# Tuning a minibinder against SsrA-binding protein

The target is SsrA-binding protein from Photobacterium profundum, which works with tmRNA to rescue stalled bacterial ribosomes. The binding site spans a sheet bearing aromatic side chains, its neighbouring loops and a helix near the C-terminus. The binder is a three-helix protein of 66 residues.

Target sequence: MAKKPNKSDNTIAKNRTARHEFAIQDDYEAGLQLQGWEVKAIRNGKVNIAESYVFLRDGEAFISGVTITPLNAASTHVVADPTRTRKLLLNRKEIDKLLGAVNREGQTIVALSMYWKASWVKLKIGTARGKKLHDKRADSKSRDWARDKQRIMKHSTR

Starting binder sequence: PPPIDEVLAHARFLFQRWRDGHESGERNERLIRYLLRYADSLPPAERREFMARLLRVLELVDRANQ

Predicted complex (target, then binder):
Amino acid sequence: MAKKPNKSDNTIAKNRTARHEFAIQDDYEAGLQLQGWEVKAIRNGKVNIAESYVFLRDGEAFISGVTITPLNAASTHVVADPTRTRKLLLNRKEIDKLLGAVNREGQTIVALSMYWKASWVKLKIGTARGKKLHDKRADSKSRDWARDKQRIMKHSTR
Amino acid sequence: PPPIDEVLAHARFLFQRWRDGHESGERNERLIRYLLRYADSLPPAERREFMARLLRVLELVDRANQ
């Protein structure tokens, strides 16, 4: 049964995994380009952002891996793709900062939370560096990583 | 097929999680197989660009963990 958000809590979804796995450097508030069925689905809290990632292309920002599950009451004539790639709405200054963080600082961009701001859906994103979980498997992980890099390097010479 | 920038961002995200201990070996192996097949699906100039940028992603993940 869907519940109404209370007046002081406009949160649609949180990415708790990202906050535990990454140290957030800077955050930004992005708009999100949505279809009508997505807005309806969001009102019922059927959104998952835990597997999402943000990328930059041709001076624009996009998010992939957000799941918005269509409602049963969605129009029978609407083709709804729950995981489609969606455009993020950011100004040019913000895009340039994100590009610098990714290209010069070696950071990744993670989605942190999705929420209502008045009648608009917003997404908080952050530039981030990884945090190690623990060291118990460091030697095994190092050997696996070296093997992975060698496979990719060998492929690049073909 | 997804654009190169999307695939590289996905790779960056998952490799970081793998290096930090947050990802399974099975998912990491599937990612690598996917990346190599994706590279082979590209026209030659795009393949060279993708592989060069993928190697850059590996370097960035290494720096983040040092």
């Amino acid at each position: 049964m869907a519940k109404k958000p209370n007046k002081s809590d406009n949160t649609i979804a949180k990415n708790r995994t990202a906050r535990h796995e990454f140290a957030i450097q800077d955050d930004y508030e992005a708009g999100l380009q949505l279809q009508g069925w997505e807005v309806k689905a969001i009102r019922n809290g059927k959104v998952n952002i835990a597997e999402s990632y943000v990328f930059l292309r041709d001076g624009e920002a996009f998010i992939s891996g957000v799941t918005i599950t269509p409602l049963n009451a969605a129009s029978t004539h609407v083709v709804a793709d729950p995981t489609r790639t969606r455009k993020l709405l950011l100004n040019r200054k913000e895009i340039d900062k994100l590009l610098g963080a990714v290209n010069r600082e070696g950071q990744t961009i993670v989605a942190l939370s999705m929420y209502w701001k008045a009648s608009w859906v917003k997404l908080k994103i952050g530039t981030a560096r990884g945090k190690k979980l623990h060291d118990k498997r460091a030697d095994s992980k190092s050997r696996d990583w070296a093997r992975d890099k060698q496979r990719i390097m060998k492929h690049s010479t073909r | 097929p997804p654009p190169i920038d999307e695939v590289l961002a996905h790779a960056r995200f998952l490799f970081q999680r793998w290096r930090d201990g947050h990802e399974s070996g099975e998912r990491n192996e599937r990612l690598i197989r996917y990346l190599l097949r994706y590279a082979d699906s590209l026209p030659p100039a795009e393949r060279r660009e993708f592989m060069a940028r993928l190697l850059r992603v590996l370097e960035l993940v290494d720096r983040a963990n040092q």

Every structure and binding outcome here is a computer prediction, with nothing measured in the lab.

At the start, the binder's first helix lies across target Phe22, Tyr53 and Phe55, while its other two helices meet the target helix carrying Trp145, Ile152 and His155. All mutations are in the binder, and each candidate is built from and compared with the best design so far.

Candidate 1. What is the expected effect of Pro3Gln + Asp5Phe on binding? Prediction: essentially none. Gln3 forms a hydrogen bond to target Arg57, where proline simply rested against it. Phe5 keeps the aspartate's contact with that arginine and also reaches target Phe55. However, binder Glu6 loses its contacts with target Tyr53, Phe55 and Ser64, so gains and losses may cancel. The starting design stays.

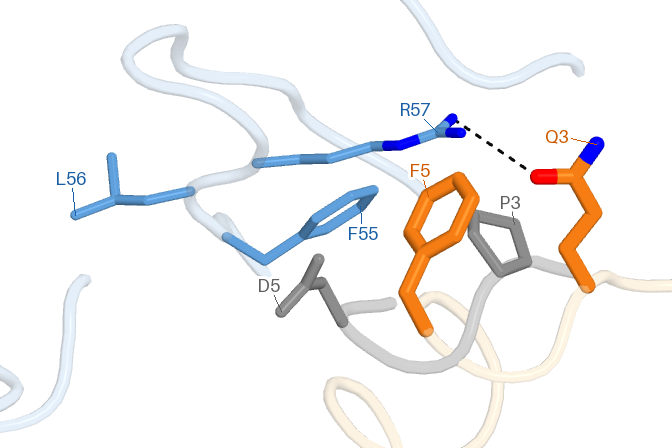
Pro3Gln + Asp5Phe near target Phe55, Leu56 and Arg57, with old side chains in gray, new ones in orange and target residues in blue. Only one of the repeated predictions is pictured each time, with dashes for its possible hydrogen bonds; the text counts only contacts that most of the models share.

Candidate 2. How would binding shift if the binder took on Leu60Asn? Prediction: it would probably strengthen a great deal. Both side chains sit against target Gly106, in a loop facing the binder's third helix. Elsewhere, binder Gln16 gains contact with target Thr108 and a hydrogen bond to the backbone of target Gly130. A small polar amide may suit this loop better than leucine, though the local contacts do not explain so large a gain. Asn60 is carried forward.

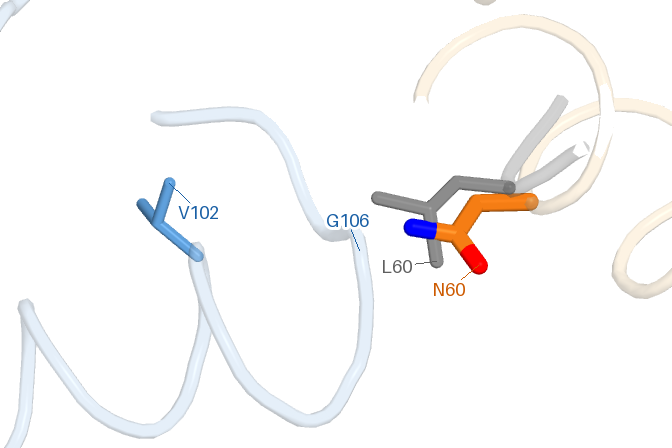
Leu60Asn beside target Val102 and Gly106.

Candidate 3. Is Arg19Leu + Asp20Ser a help, a hindrance or neither? Prediction: neither, really. At the end of the first helix, Leu19 gives up the arginine's hydrogen bond to the backbone of target Gly130 and leans on target Trp145. Where Asp20 only grazed the target, Ser20 settles against target Gly130 and Lys131 and forms a main-chain hydrogen bond with Leu133. This looks like an even trade, and the pair is set aside.

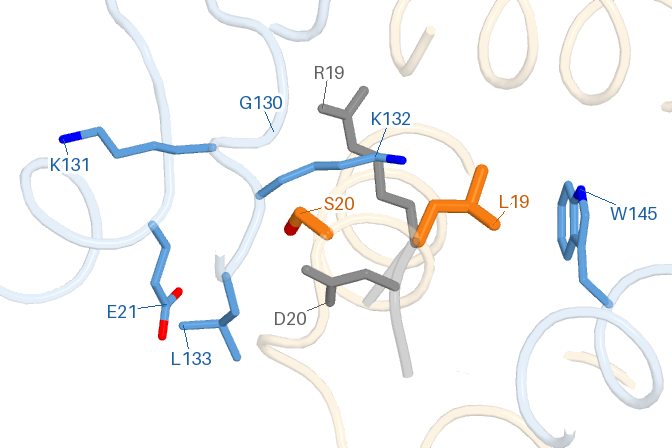
Arg19Leu + Asp20Ser with target Gly130 to Leu133 and Trp145.

Candidate 4. Which label fits Arg33Glu: beneficial, detrimental or neutral? Prediction: strongly detrimental. Arg33, on the second helix, only brushes target Arg151. An acidic replacement might seem a natural partner for that positive charge, yet the variant cannot be placed reliably on the target. The old contact does not explain why. Arg33 stays.

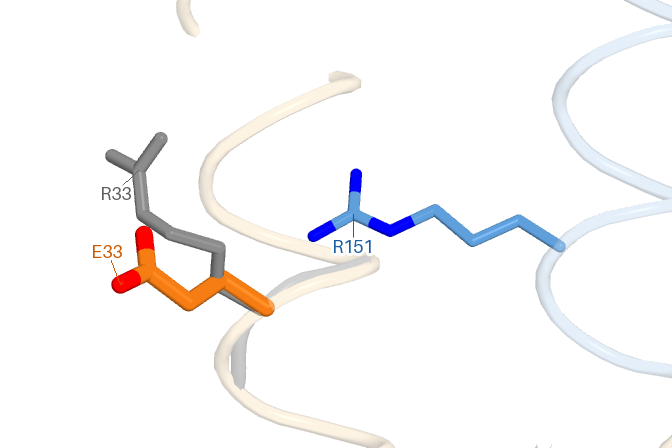
Arg33Glu near target Arg151, with the previous binder overlaid on the new pose.

Candidate 5. How does Arg12Gln + Arg19Leu affect the bound state? Prediction: it is greatly destabilised. Binder Arg12 had lain against target Gln107 and Thr108, and binder Arg19 had bonded to the backbone of target Gly130. With both replaced, no dependable binding arrangement emerges. Arg19Leu is tolerated in candidate 3, which casts suspicion on Arg12Gln, but its partner mutation there is different. Neither change is kept.

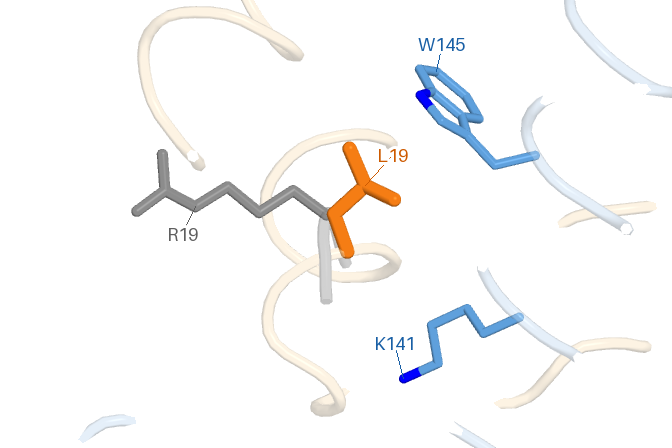
Arg19Leu near target Lys141 and Trp145, with the previous binder overlaid on the new pose.

Candidate 6. True or false: the Gln16Glu + Arg47Asn variant and the best design so far bind about equally? Prediction: false; the variant binds far worse. Binder Gln16 had hydrogen-bonded to the target backbone at Gly106 and Gly130, and binder Arg47 at His155 and Arg158. Glutamate lacks glutamine's hydrogen-bond donor, and asparagine lacks arginine's reach. Either could matter, but the new complex is too uncertain to say. Both are dropped.

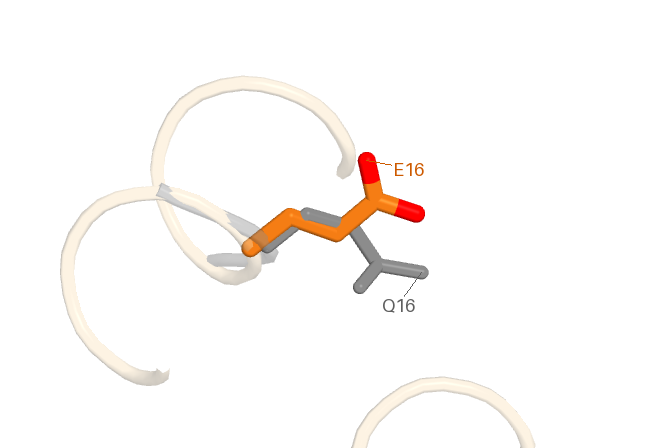
Gln16Glu with the previous binder overlaid on the new pose and no target residue near enough to draw.

Candidate 7. What should we expect from His10Trp + Phe13Trp? Prediction: sharply diminished binding. On the first helix, His10 had hydrogen-bonded to target Tyr53, while Phe13 nestled among target Phe22, Glu51, Tyr53 and Val110. Two bulky tryptophans may be more than this patch of sheet can accommodate, although there is no trustworthy pose to check that against. The original residues stay.

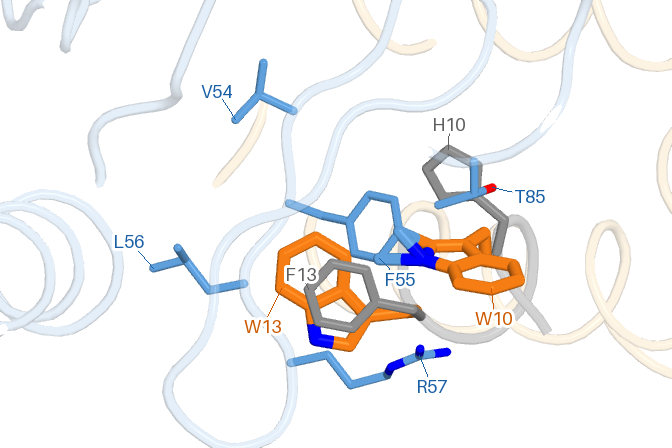
His10Trp + Phe13Trp near target Val54 to Arg57 and Thr85, with the previous binder overlaid on the new pose.

Candidate 8. Which way would binding move with His10Arg? Prediction: it would likely weaken. Arginine still lies against target Tyr53 but loses the histidine's hydrogen bond to it. Binder Gln16 also lets go of target Thr108 and the Gly130 backbone, so part of the cost may arise farther along the helix. His10 stays.

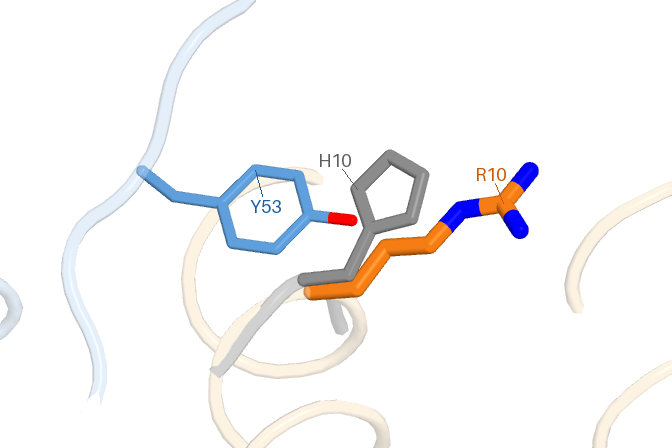
His10Arg beside target Tyr53.

Candidate 9. What is the verdict on Ala9Gly + Gln16Ile: help, hindrance or neither? Prediction: a help. Ala9 had rested on target Phe55, whereas glycine only skims that ring and target Tyr53. Ile16 gives up glutamine's hydrogen bonds to the target backbone but stays against target Thr108. A branched, nonpolar side chain may fit this part of the sheet well, though this candidate cannot separate the two mutations. Both are carried forward.

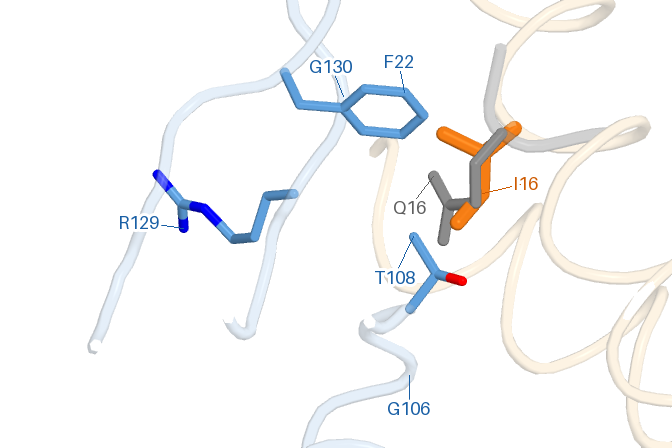
Gln16Ile among target Phe22, Gly106, Thr108, Arg129 and Gly130.

Candidate 10. Is Gly21Trp + Asn65Arg beneficial, detrimental or neutral? Prediction: neutral. In the loop after the first helix, glycine had made little contact, and tryptophan now reaches target Trp145. Near the binder's end, Arg65 loses the asparagine's hydrogen bond to target Lys132. The salt bridge from binder Arg17 to target Glu21 also disappears, and these losses may offset the added packing. The pair is not kept.

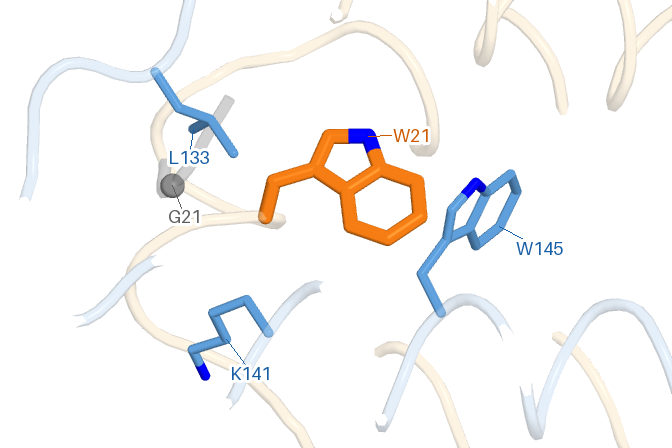
Gly21Trp near target Leu133, Lys141 and Trp145.

Candidate 11. What does Trp18Phe + Asp20Ser do to the bound state? Prediction: it is stabilised. Phe18 meets target Lys141, Asp144 and Trp145 just as tryptophan did, so a smaller ring appears sufficient. Ser20 sheds the aspartate's contacts with target Lys131 and Lys132, but still touches target Gly130 and keeps the main-chain bond to Leu133. These contacts do not clearly account for the gain, and neither mutation is tested alone. Both are carried forward.

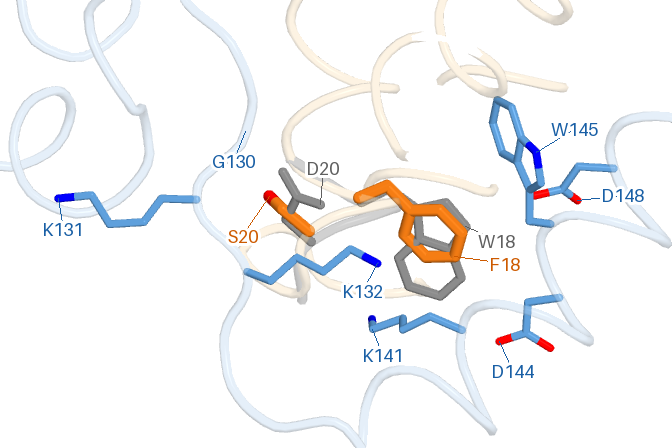
Trp18Phe + Asp20Ser with target Gly130 to Lys132, Lys141, Asp144, Trp145 and Asp148.

Candidate 12. True or false: Arg47Phe + Asp62Glu leaves binding about the same? Prediction: false; the variant binds slightly better. On the third helix, Phe47 replaces arginine's hydrogen bonds with packing against target His155, so those bonds appear dispensable. Glu62 keeps the salt bridge to target Lys149 and still touches target Trp145, though without the aspartate's hydrogen bond. Binder Asp40 also gains a salt bridge to target Arg158, which may contribute. Both mutations are kept.

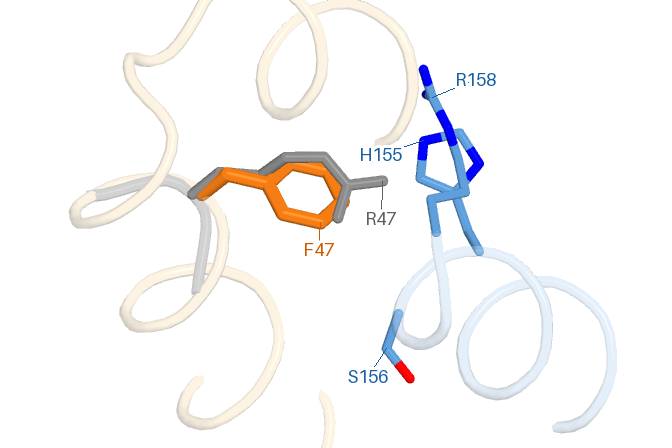
Arg47Phe beside target His155, Ser156 and Arg158.

Candidate 13. What effect is expected from Ile16Gln + Arg19Leu? Prediction: diminished binding. Ile16 by now touches target Phe22, Gln107 and Thr108. Glutamine recovers its hydrogen bonds to the target backbone but packs only against Thr108. Leu19 stays on target Trp145 and removes a positive charge near target Lys132. Together with candidate 9, this suggests that nonpolar packing suits position 16, although both comparisons include a second mutation. Ile16 and Arg19 stay.

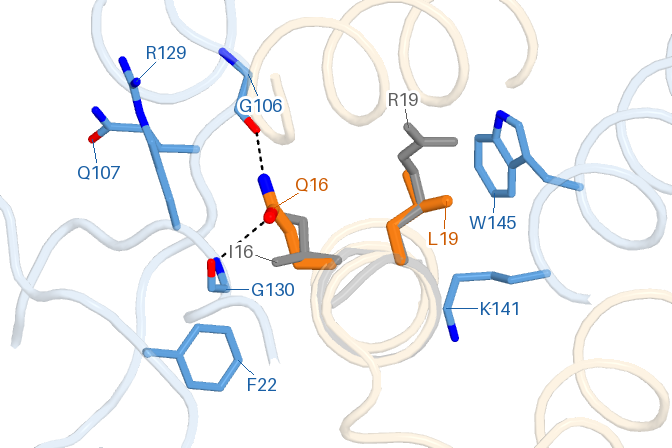
Ile16Gln + Arg19Leu among target residues including Phe22, Gly106, Gln107, Gly130 and Trp145.

Candidate 14. How would binding shift with His10Arg in the present design? Prediction: it would probably not shift. Both residues rest against target Tyr53. Unlike in candidate 8, the histidine has no hydrogen bond to lose, which may explain the different outcome. Binder Asp5 gains a salt bridge to target Arg57, while binder Asn60 loses a hydrogen bond to the backbone of target Asn103. His10 stays.

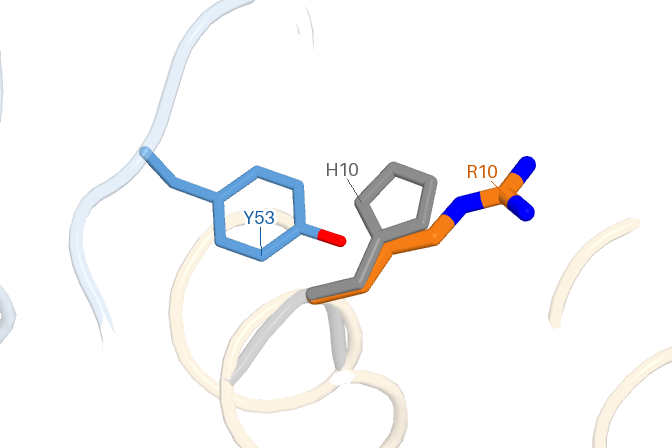
His10Arg next to target Tyr53.

The best design overall is candidate 12, which is predicted to bind far better than the start. It carries Ala9Gly + Gln16Ile + Trp18Phe + Asp20Ser + Arg47Phe + Leu60Asn + Asp62Glu, and its interface is modelled with confidence.

Final binder sequence: PPPIDEVLGHARFLFIRFRSGHESGERNERLIRYLLRYADSLPPAEFREFMARLLRVLENVERANQ

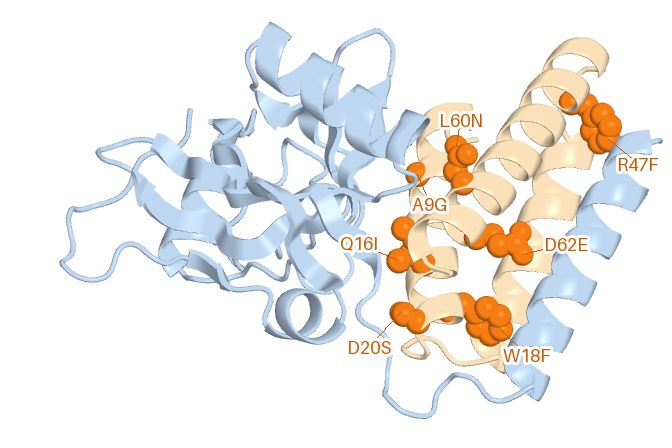
The final complex, with the target in pale blue, the binder in pale orange and side chains that differ from the start as orange spheres.

So what does this target want from a binder? On its sheet, the predictions favor moderately sized nonpolar side chains: binder Phe13 against target Phe22, Tyr53 and Val110, and binder Ile16 against target Phe22 and Thr108. Beside its loops, they favor small polar residues. Binder Asn60 has the clearest support as a single mutation and ends up bonded to the backbone of target Asn103, while binder Ser20 pairs main chains with target Leu133.

Along the target's helix, the favored design sets Phe18 on target Trp145, Phe47 on target His155, and Met51, Leu54, Leu55 and Leu58 around target Ile152. Acidic residues at binder positions 40 and 62 pair with target Arg158 and Lys149, respectively.

The predictions argue against glutamate at binder position 33, tryptophans at both 10 and 13, and the pairs Arg12Gln + Arg19Leu, Gln16Glu + Arg47Asn and Ile16Gln + Arg19Leu. Arginine at position 10 is neutral at best, and the candidates that add aromatic rings at 5 or 21 bring no predicted gain.